# Designing a minibinder for a Rid family hydrolase

An exposed strand beside a helix poses a double chemical problem: a binder must satisfy backbone hydrogen bonds while fitting its side chains against a partly nonpolar, partly charged surface. Here that site belongs to a Rid family hydrolase from Pseudomonadota, and its partner is an 87-residue minibinder. All structures and shifts in binding are computed predictions, untested by experiment.

Target sequence: MESDDISLQTECVLNKIKGILESSGYAIDDVIQSRLYLTEIEEWQQVARIHGHYFRDSRPAFTLLHVLPFPEKKMKVAIDIVAKKRQVAINE

Starting binder: GPDRELELRLRYFQADPDNPDGPLAPPRIEAESSDKAAALDVALRAARAVSDRVDESALDAIREAVERGEPVDLEVKPDGRLVPVVR

Co-folded model of the target and the binder:
């Protein structure tokens, strides 16, 4: 069942990011930019499909990059995000 | 009153499906706003969401970084503690 290891890593990272965003007062729909770093470019379509499912409503600026191996060699994906929201000033 | 933008950046996040509670690479957290109190609140909440064992040194580093408008580099130790990256 580990034939889709990069897919499992992608889902796990996106779930962690979603949880961190929610705990920080953001929603996944607040994400305006995402960047995926892959060590196995041949898997890009599957990874992009998973990403598209999580961001189907927000559609952030999306970049996918092929990179050399990470220091922890079992890792196959890393993800950046930028989330932005408006904060109304309390005393205005 | 004018809206203020509150930006949270989470960089280089990784996760091991076999150890979902512990990121293996140092997360980088950056929060930016003209409202420094709001930026600090967001950064602290993000740090606590990364680990339930946030070291006092990491809290200090976050406070200083937000005050200067700078990102903070953190790492999760094998025991789960979130600490600042030593350079």
């Amino acid at each position: 069942m580990e034939s889709d290891d990069i897919s499992l890593q992608t889902e796990c990272v996106l779930n962690k990011i979603k949880g961190i965003l929610e705990s920080s007062g953001y929603a996944i729909d607040d994400v305006i930019q995402s960047r995926l770093y892959l060590t196995e470019i041949e898997e890009w379509q599957q990874v992009a499909r998973i990403h598209g499912h999580y961001f189907r409503d927000s559609r952030p600026a999306f970049t996918l990059l092929h990179v050399l191996p990470f220091p922890e060699k079992k890792m196959k994906v890393a993800i950046d995000i930028v989330a932005k929201k408006r904060q109304v000033a309390i005393n205005e | 009153g004018p809206d203020r933008e509150l930006e949270l950046r989470l960089r280089y996040f990784q996760a091991d499906p076999d150890n979902p509670d512990g990121p293996l690479a140092p997360p980088r957290i950056e929060a930016e706003s003209s409202d420094k109190a709001a930026a600090l609140d967001v950064a602290l909440r993000a740090a606590r969401a990364v680990s339930d064992r946030v070291d006092e040194s990491a809290l200090d580093a976050i406070r200083e970084a937000v005050e200067r408008g700078e990102p903070v580099d953190l790492e999760v130790k094998p025991d789960g503690r979130l600490v600042p990256v030593v350079r």

The binder's first strand pairs with the target strand that includes I79, I81, A83 and K85. Each variant is made from the current lead, the best design so far, and compared with it. Replacements carry forward only when a variant ranks higher.

## L to V at position 10

What does a shorter side chain do in the binder's first strand?

Result: The variant ranks lower. Binder L10 rests against target I20, L21 and I81. Valine keeps the backbone hydrogen bond to I81 but no longer reaches L21, suggesting a poorer fit to this nonpolar patch.

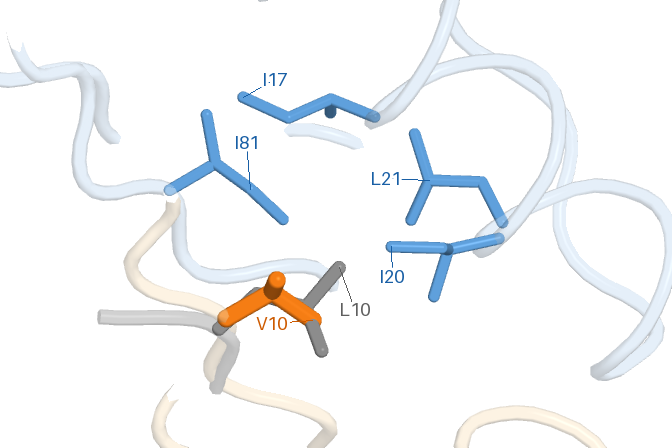
L to V at position 10 (old side chain gray, new orange), with target I17, I20, L21 and I81 in blue. Throughout, dashed lines are the polar contacts of just the one model drawn; some don't hold up in repeat predictions, and the text doesn't count them.

## D to E at position 16 and A to I at position 49

How do a longer loop acid and a bulkier helix residue fare together?

Result: Binding is far less likely, by the model. Binder D16 originally forms a salt bridge with target K74, and binder A49 touches target I20. The variant cannot be placed reliably, so neither replacement can be singled out.

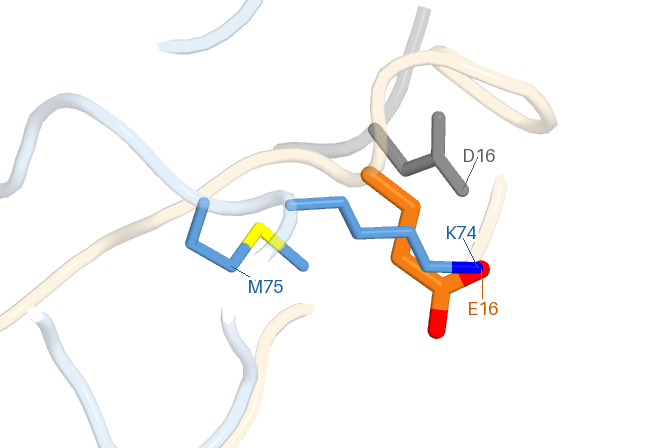
D to E at position 16, with target K74 and M75.

## L to Y at position 6

Does an aromatic ring suit the beginning of the first strand?

Result: It is expected to reduce affinity sharply. Binder L6 lies against target K85 and Q87 and makes backbone hydrogen bonds to target Y26 and K85. Tyrosine may be too bulky, but there is no dependable binding geometry to show this.

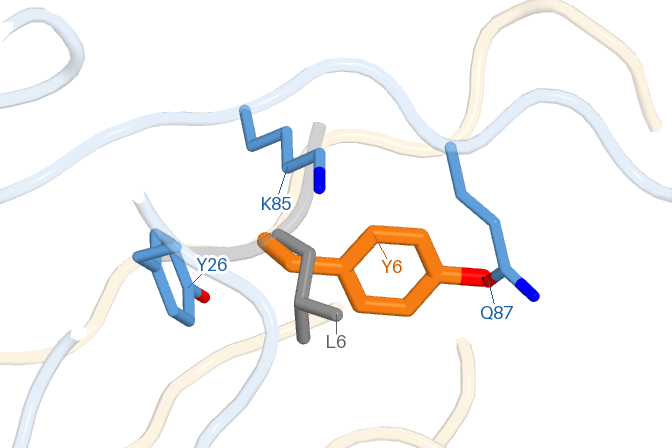
L to Y at position 6, with target Y26, K85 and Q87.

## A to K at position 15

What happens when a long, positive side chain enters the loop after that strand?

Result: The ranking is essentially unchanged. Binder A15 sits against target C12, V13 and K16, whereas lysine only grazes target M75. Alanine's contacts with the helix therefore seem dispensable.

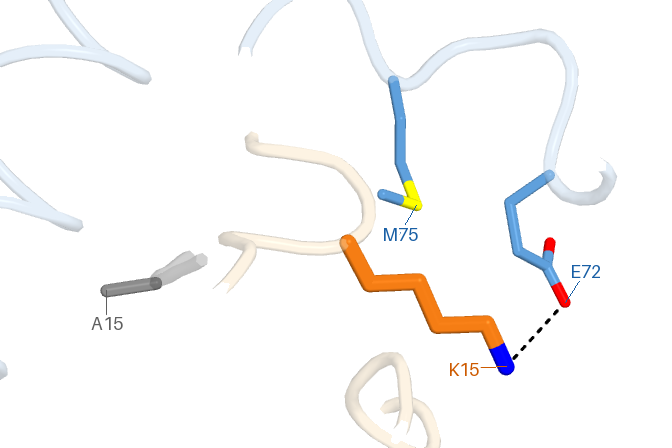
A to K at position 15, with the old binder overlaid on the new pose and target E72 and M75 shown.

## E to Q at position 5 and A to G at position 49

What follows from neutralizing a strand acid while trimming the first helix?

Result: The variant ranks higher and becomes the current lead. Binder Q5 gives up the salt bridge to target K84. Binder G49 only brushes target I20 and S23, while nearby binder R45 gains a backbone hydrogen bond to S23. Removing the methyl group may let the helices settle closer, though neither replacement is tested alone.

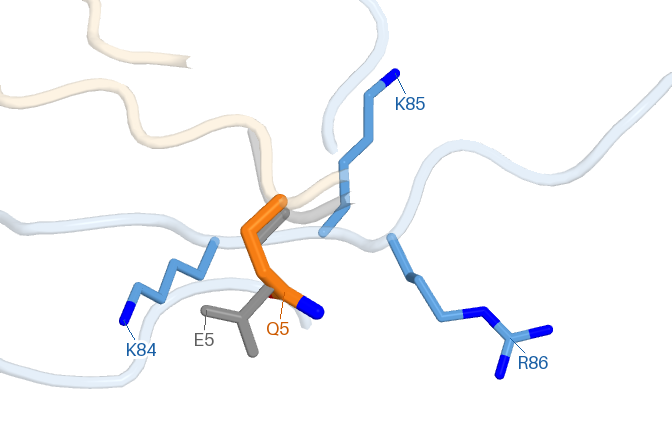
E to Q at position 5, with target K84, K85 and R86.

## L to I at position 10

Does it matter where this strand side chain branches?

Result: By the model, the variant is less likely to bind. Isoleucine keeps leucine's contacts with target I20 and I81 and adds L21, so reach does not explain the drop. Both valine and isoleucine branch next to the backbone, which may subtly alter how the strand sits.

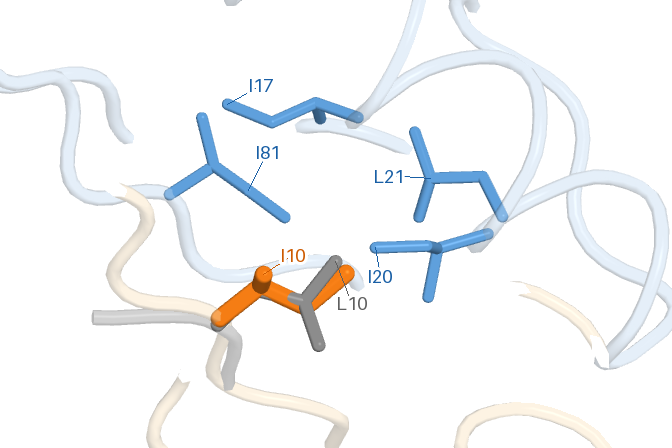
L to I at position 10, with target I17, I20, L21 and I81.

## L to R at position 8

How does a positive charge fare at this first-strand position?

Result: The design ranks far lower. Binder L8 leans on target Y26 and pairs its backbone with target A83. The arginine variant has no trustworthy pose; plausibly, its long, charged side chain suits this nonpolar contact poorly.

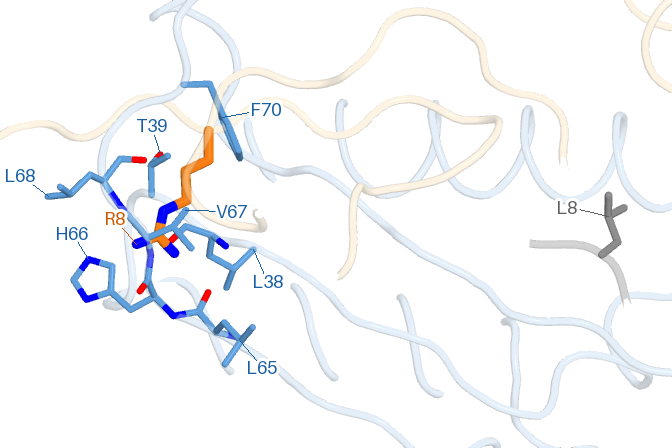
L to R at position 8, overlaid on the earlier design's pose, with target L38, L65, V67 and F70.

## L to F at position 8 and D to K at position 16

What comes of combining a strand aromatic with a loop charge reversal?

Result: A large reduction in affinity is expected. Binder F8 touches target L21 and S24 as well as Y26, but binder K16 loses aspartate's salt bridge to target K74. Charge repulsion, crowding by the ring or both could be responsible.

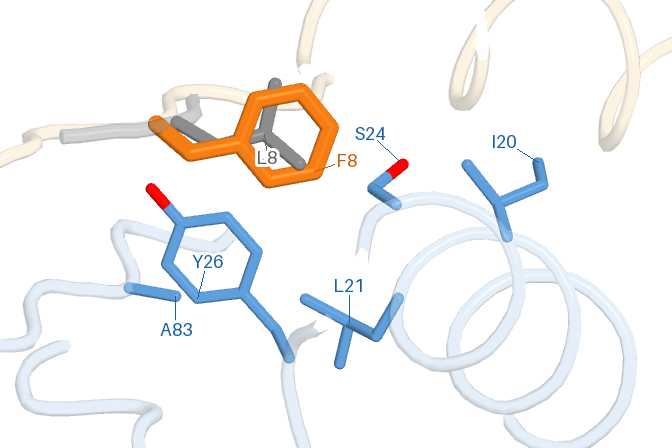
L to F at position 8, with target L21, S24, Y26 and A83.

## L to V at position 8

What if this side chain stays nonpolar but shrinks?

Result: The model makes binding much less likely. Valine retains the contact with target Y26 and the backbone bond to target A83, while binder L6 loses its packing against target K85. These changes hardly explain so large a drop, but leucine's length and shape appear to matter.

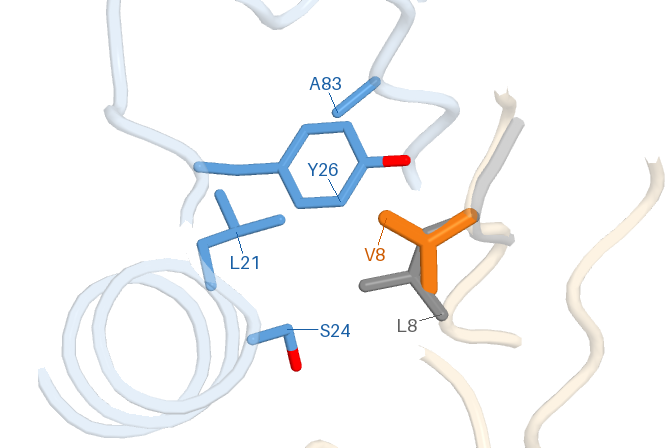
L to V at position 8, with target L21, S24, Y26 and A83.

## Y to F at position 12

What does removing this strand residue's hydroxyl group do?

Result: The variant ranks about level with the current lead. The ring trades target Y37 for F70 and A78, and its backbone bonds to target I79 and D80 persist. The hydroxyl appears to contribute little.

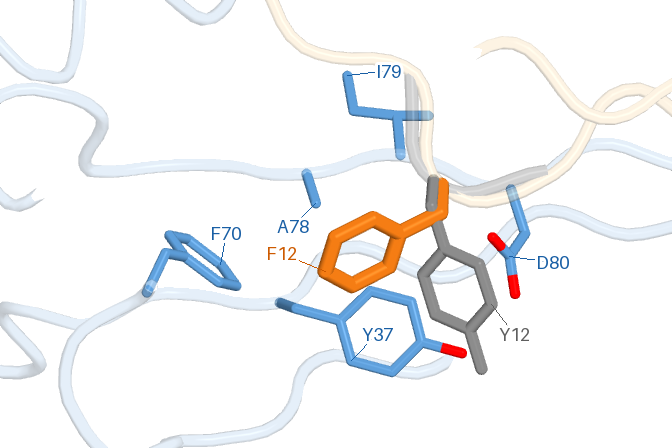
Y to F at position 12, with target Y37, F70, A78, I79 and D80.

## P to Y at position 26

How does a large, polar aromatic fare in the binder's second strand?

Result: It is expected to enhance affinity, and the variant becomes the current lead. Binder P26 makes no lasting target contact, while tyrosine lightly touches target E72. Binder G22 and L24 also gain contacts with target K16. Replacing proline restores a backbone NH and may relax the strand, so the benefit could be indirect.

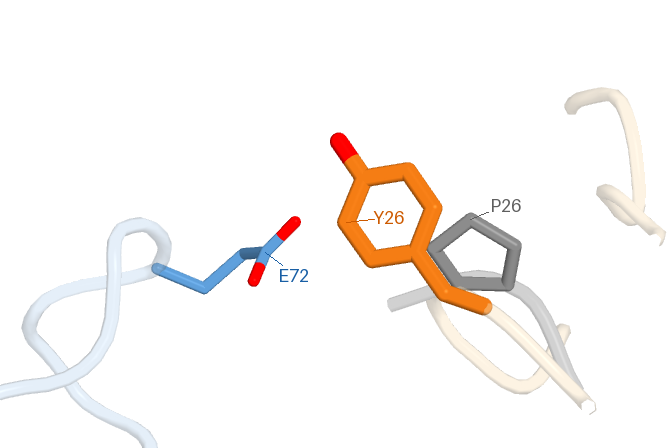
P to Y at position 26, with target E72.

## R to Y at position 4 and P to Q at position 17

What happens when one loop loses a charge and another a proline?

Result: Predicted affinity holds about steady. Binder Y4 keeps the backbone bond to target Q87 and packs against it, but loses arginine's salt bridge to target E92. Binder Q17 lacks proline's contact with target Q9. The effects may be small or may cancel.

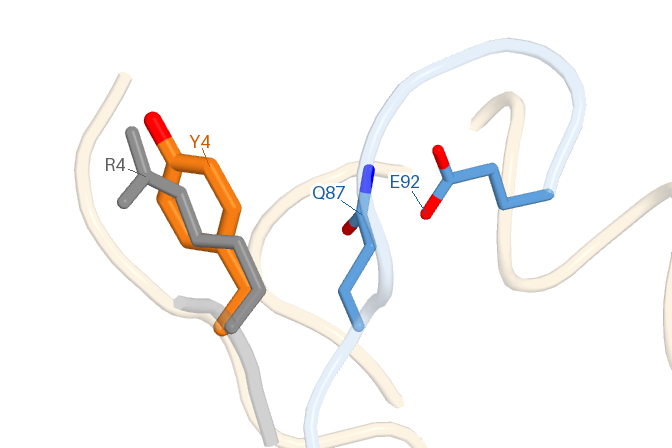
R to Y at position 4, with target Q87 and E92.

## A to G at position 15

What does this loop do with no side chain here?

Result: The variant is more likely to bind, by the model, and takes over as the current lead. Both alanine and glycine merely skim the target. Elsewhere, binder Y12 gains target V13, K16 and I17, as binder F13 leaves target I17 and I20. The previous variant shows that shift without a gain, so the contacts alone are no explanation. Glycine may ease strain in the loop.

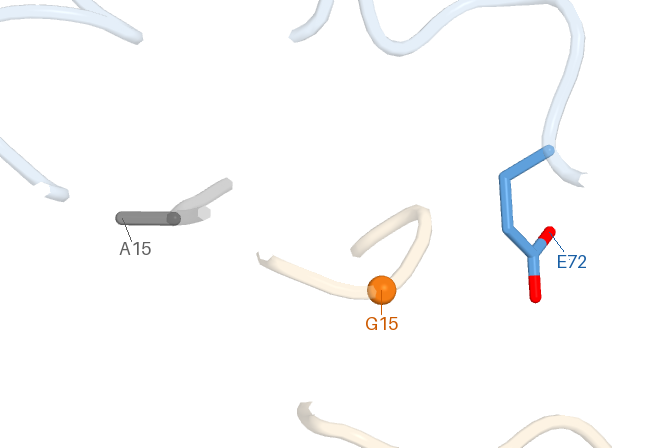
A to G at position 15, with the old binder overlaid on the new pose and target E72 shown.

## E to G at position 7

How does glycine fare within the first strand?

Result: The ranking stays about the same. Binder E7 rests on target V82, while glycine has only glancing contacts. Binder R9 gains a salt bridge to target D80, which may compensate.

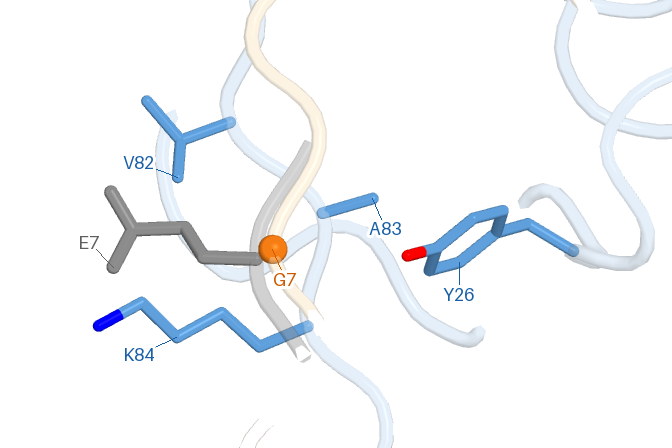
E to G at position 7, with target Y26, V82, A83 and K84.

## D to S at position 35

What is the effect of a smaller, neutral residue in this binder loop?

Result: The design ranks lower. Binder D35 touches and hydrogen-bonds to target Q87, whereas serine makes no persistent contact. It is probably too short to reach that partner.

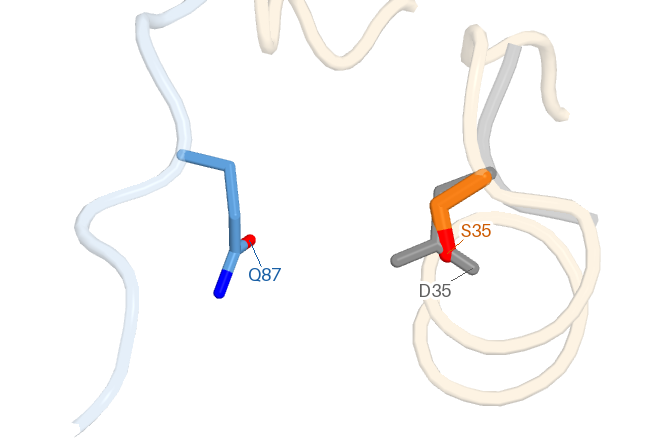
D to S at position 35, with target Q87.

## R to T at position 4

Does side-chain size matter in the binder's opening loop?

Result: Binding is about equally likely, by the model. Threonine keeps arginine's backbone hydrogen bond to target Q87, as tyrosine does, suggesting that this position works mainly through its backbone.

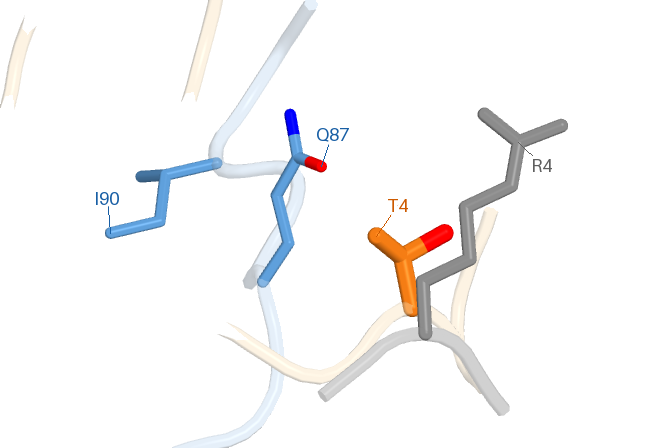
R to T at position 4, with target Q87 and I90.

## The final design

The best design comes from A to G at position 15. It also carries E to Q at position 5, A to G at position 49 and P to Y at position 26, and it ranks far higher than the start.

Final binder: GPDRQLELRLRYFQGDPDNPDGPLAYPRIEAESSDKAAALDVALRAARGVSDRVDESALDAIREAVERGEPVDLEVKPDGRLVPVVR

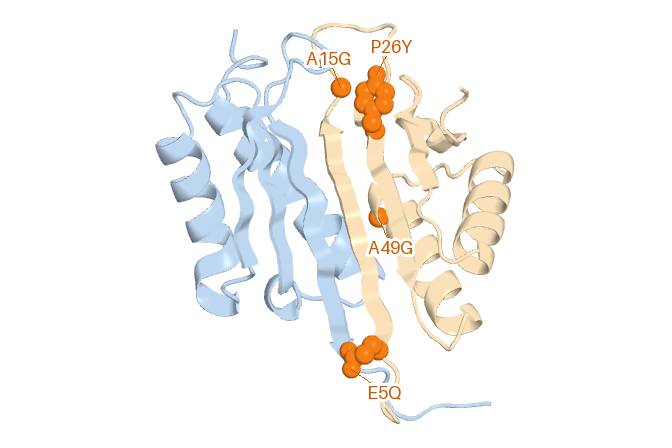
The final complex, with the target pale blue, the binder pale orange and side chains that differ from the start as orange spheres.

## What this target wants from a binder

The predictions favor a backbone that pairs binder positions 4, 6, 8, 10 and 12 with target Q87, K85, A83, I81 and I79. Leucine is preferred at 6, 8 and 10, where it meets target K85, Y26 and the I20, L21 and I81 patch, respectively. Position 12 accepts either tyrosine or phenylalanine, and the side chains at 4 and 7 appear replaceable.

Around that strand, the model favors glycine at binder position 15, tyrosine at 26 near target E72, and aspartate at 35 for target Q87. Binder Q5 and G49 are supported only as a pair. Keeping binder D16 near target K74 looks prudent, although it is never replaced alone.

The predictions argue against tyrosine at binder position 6, arginine or valine at 8, branching next to the backbone at 10, and serine at 35. Along the paired strand, they appear to reward side-chain shape more than added contacts.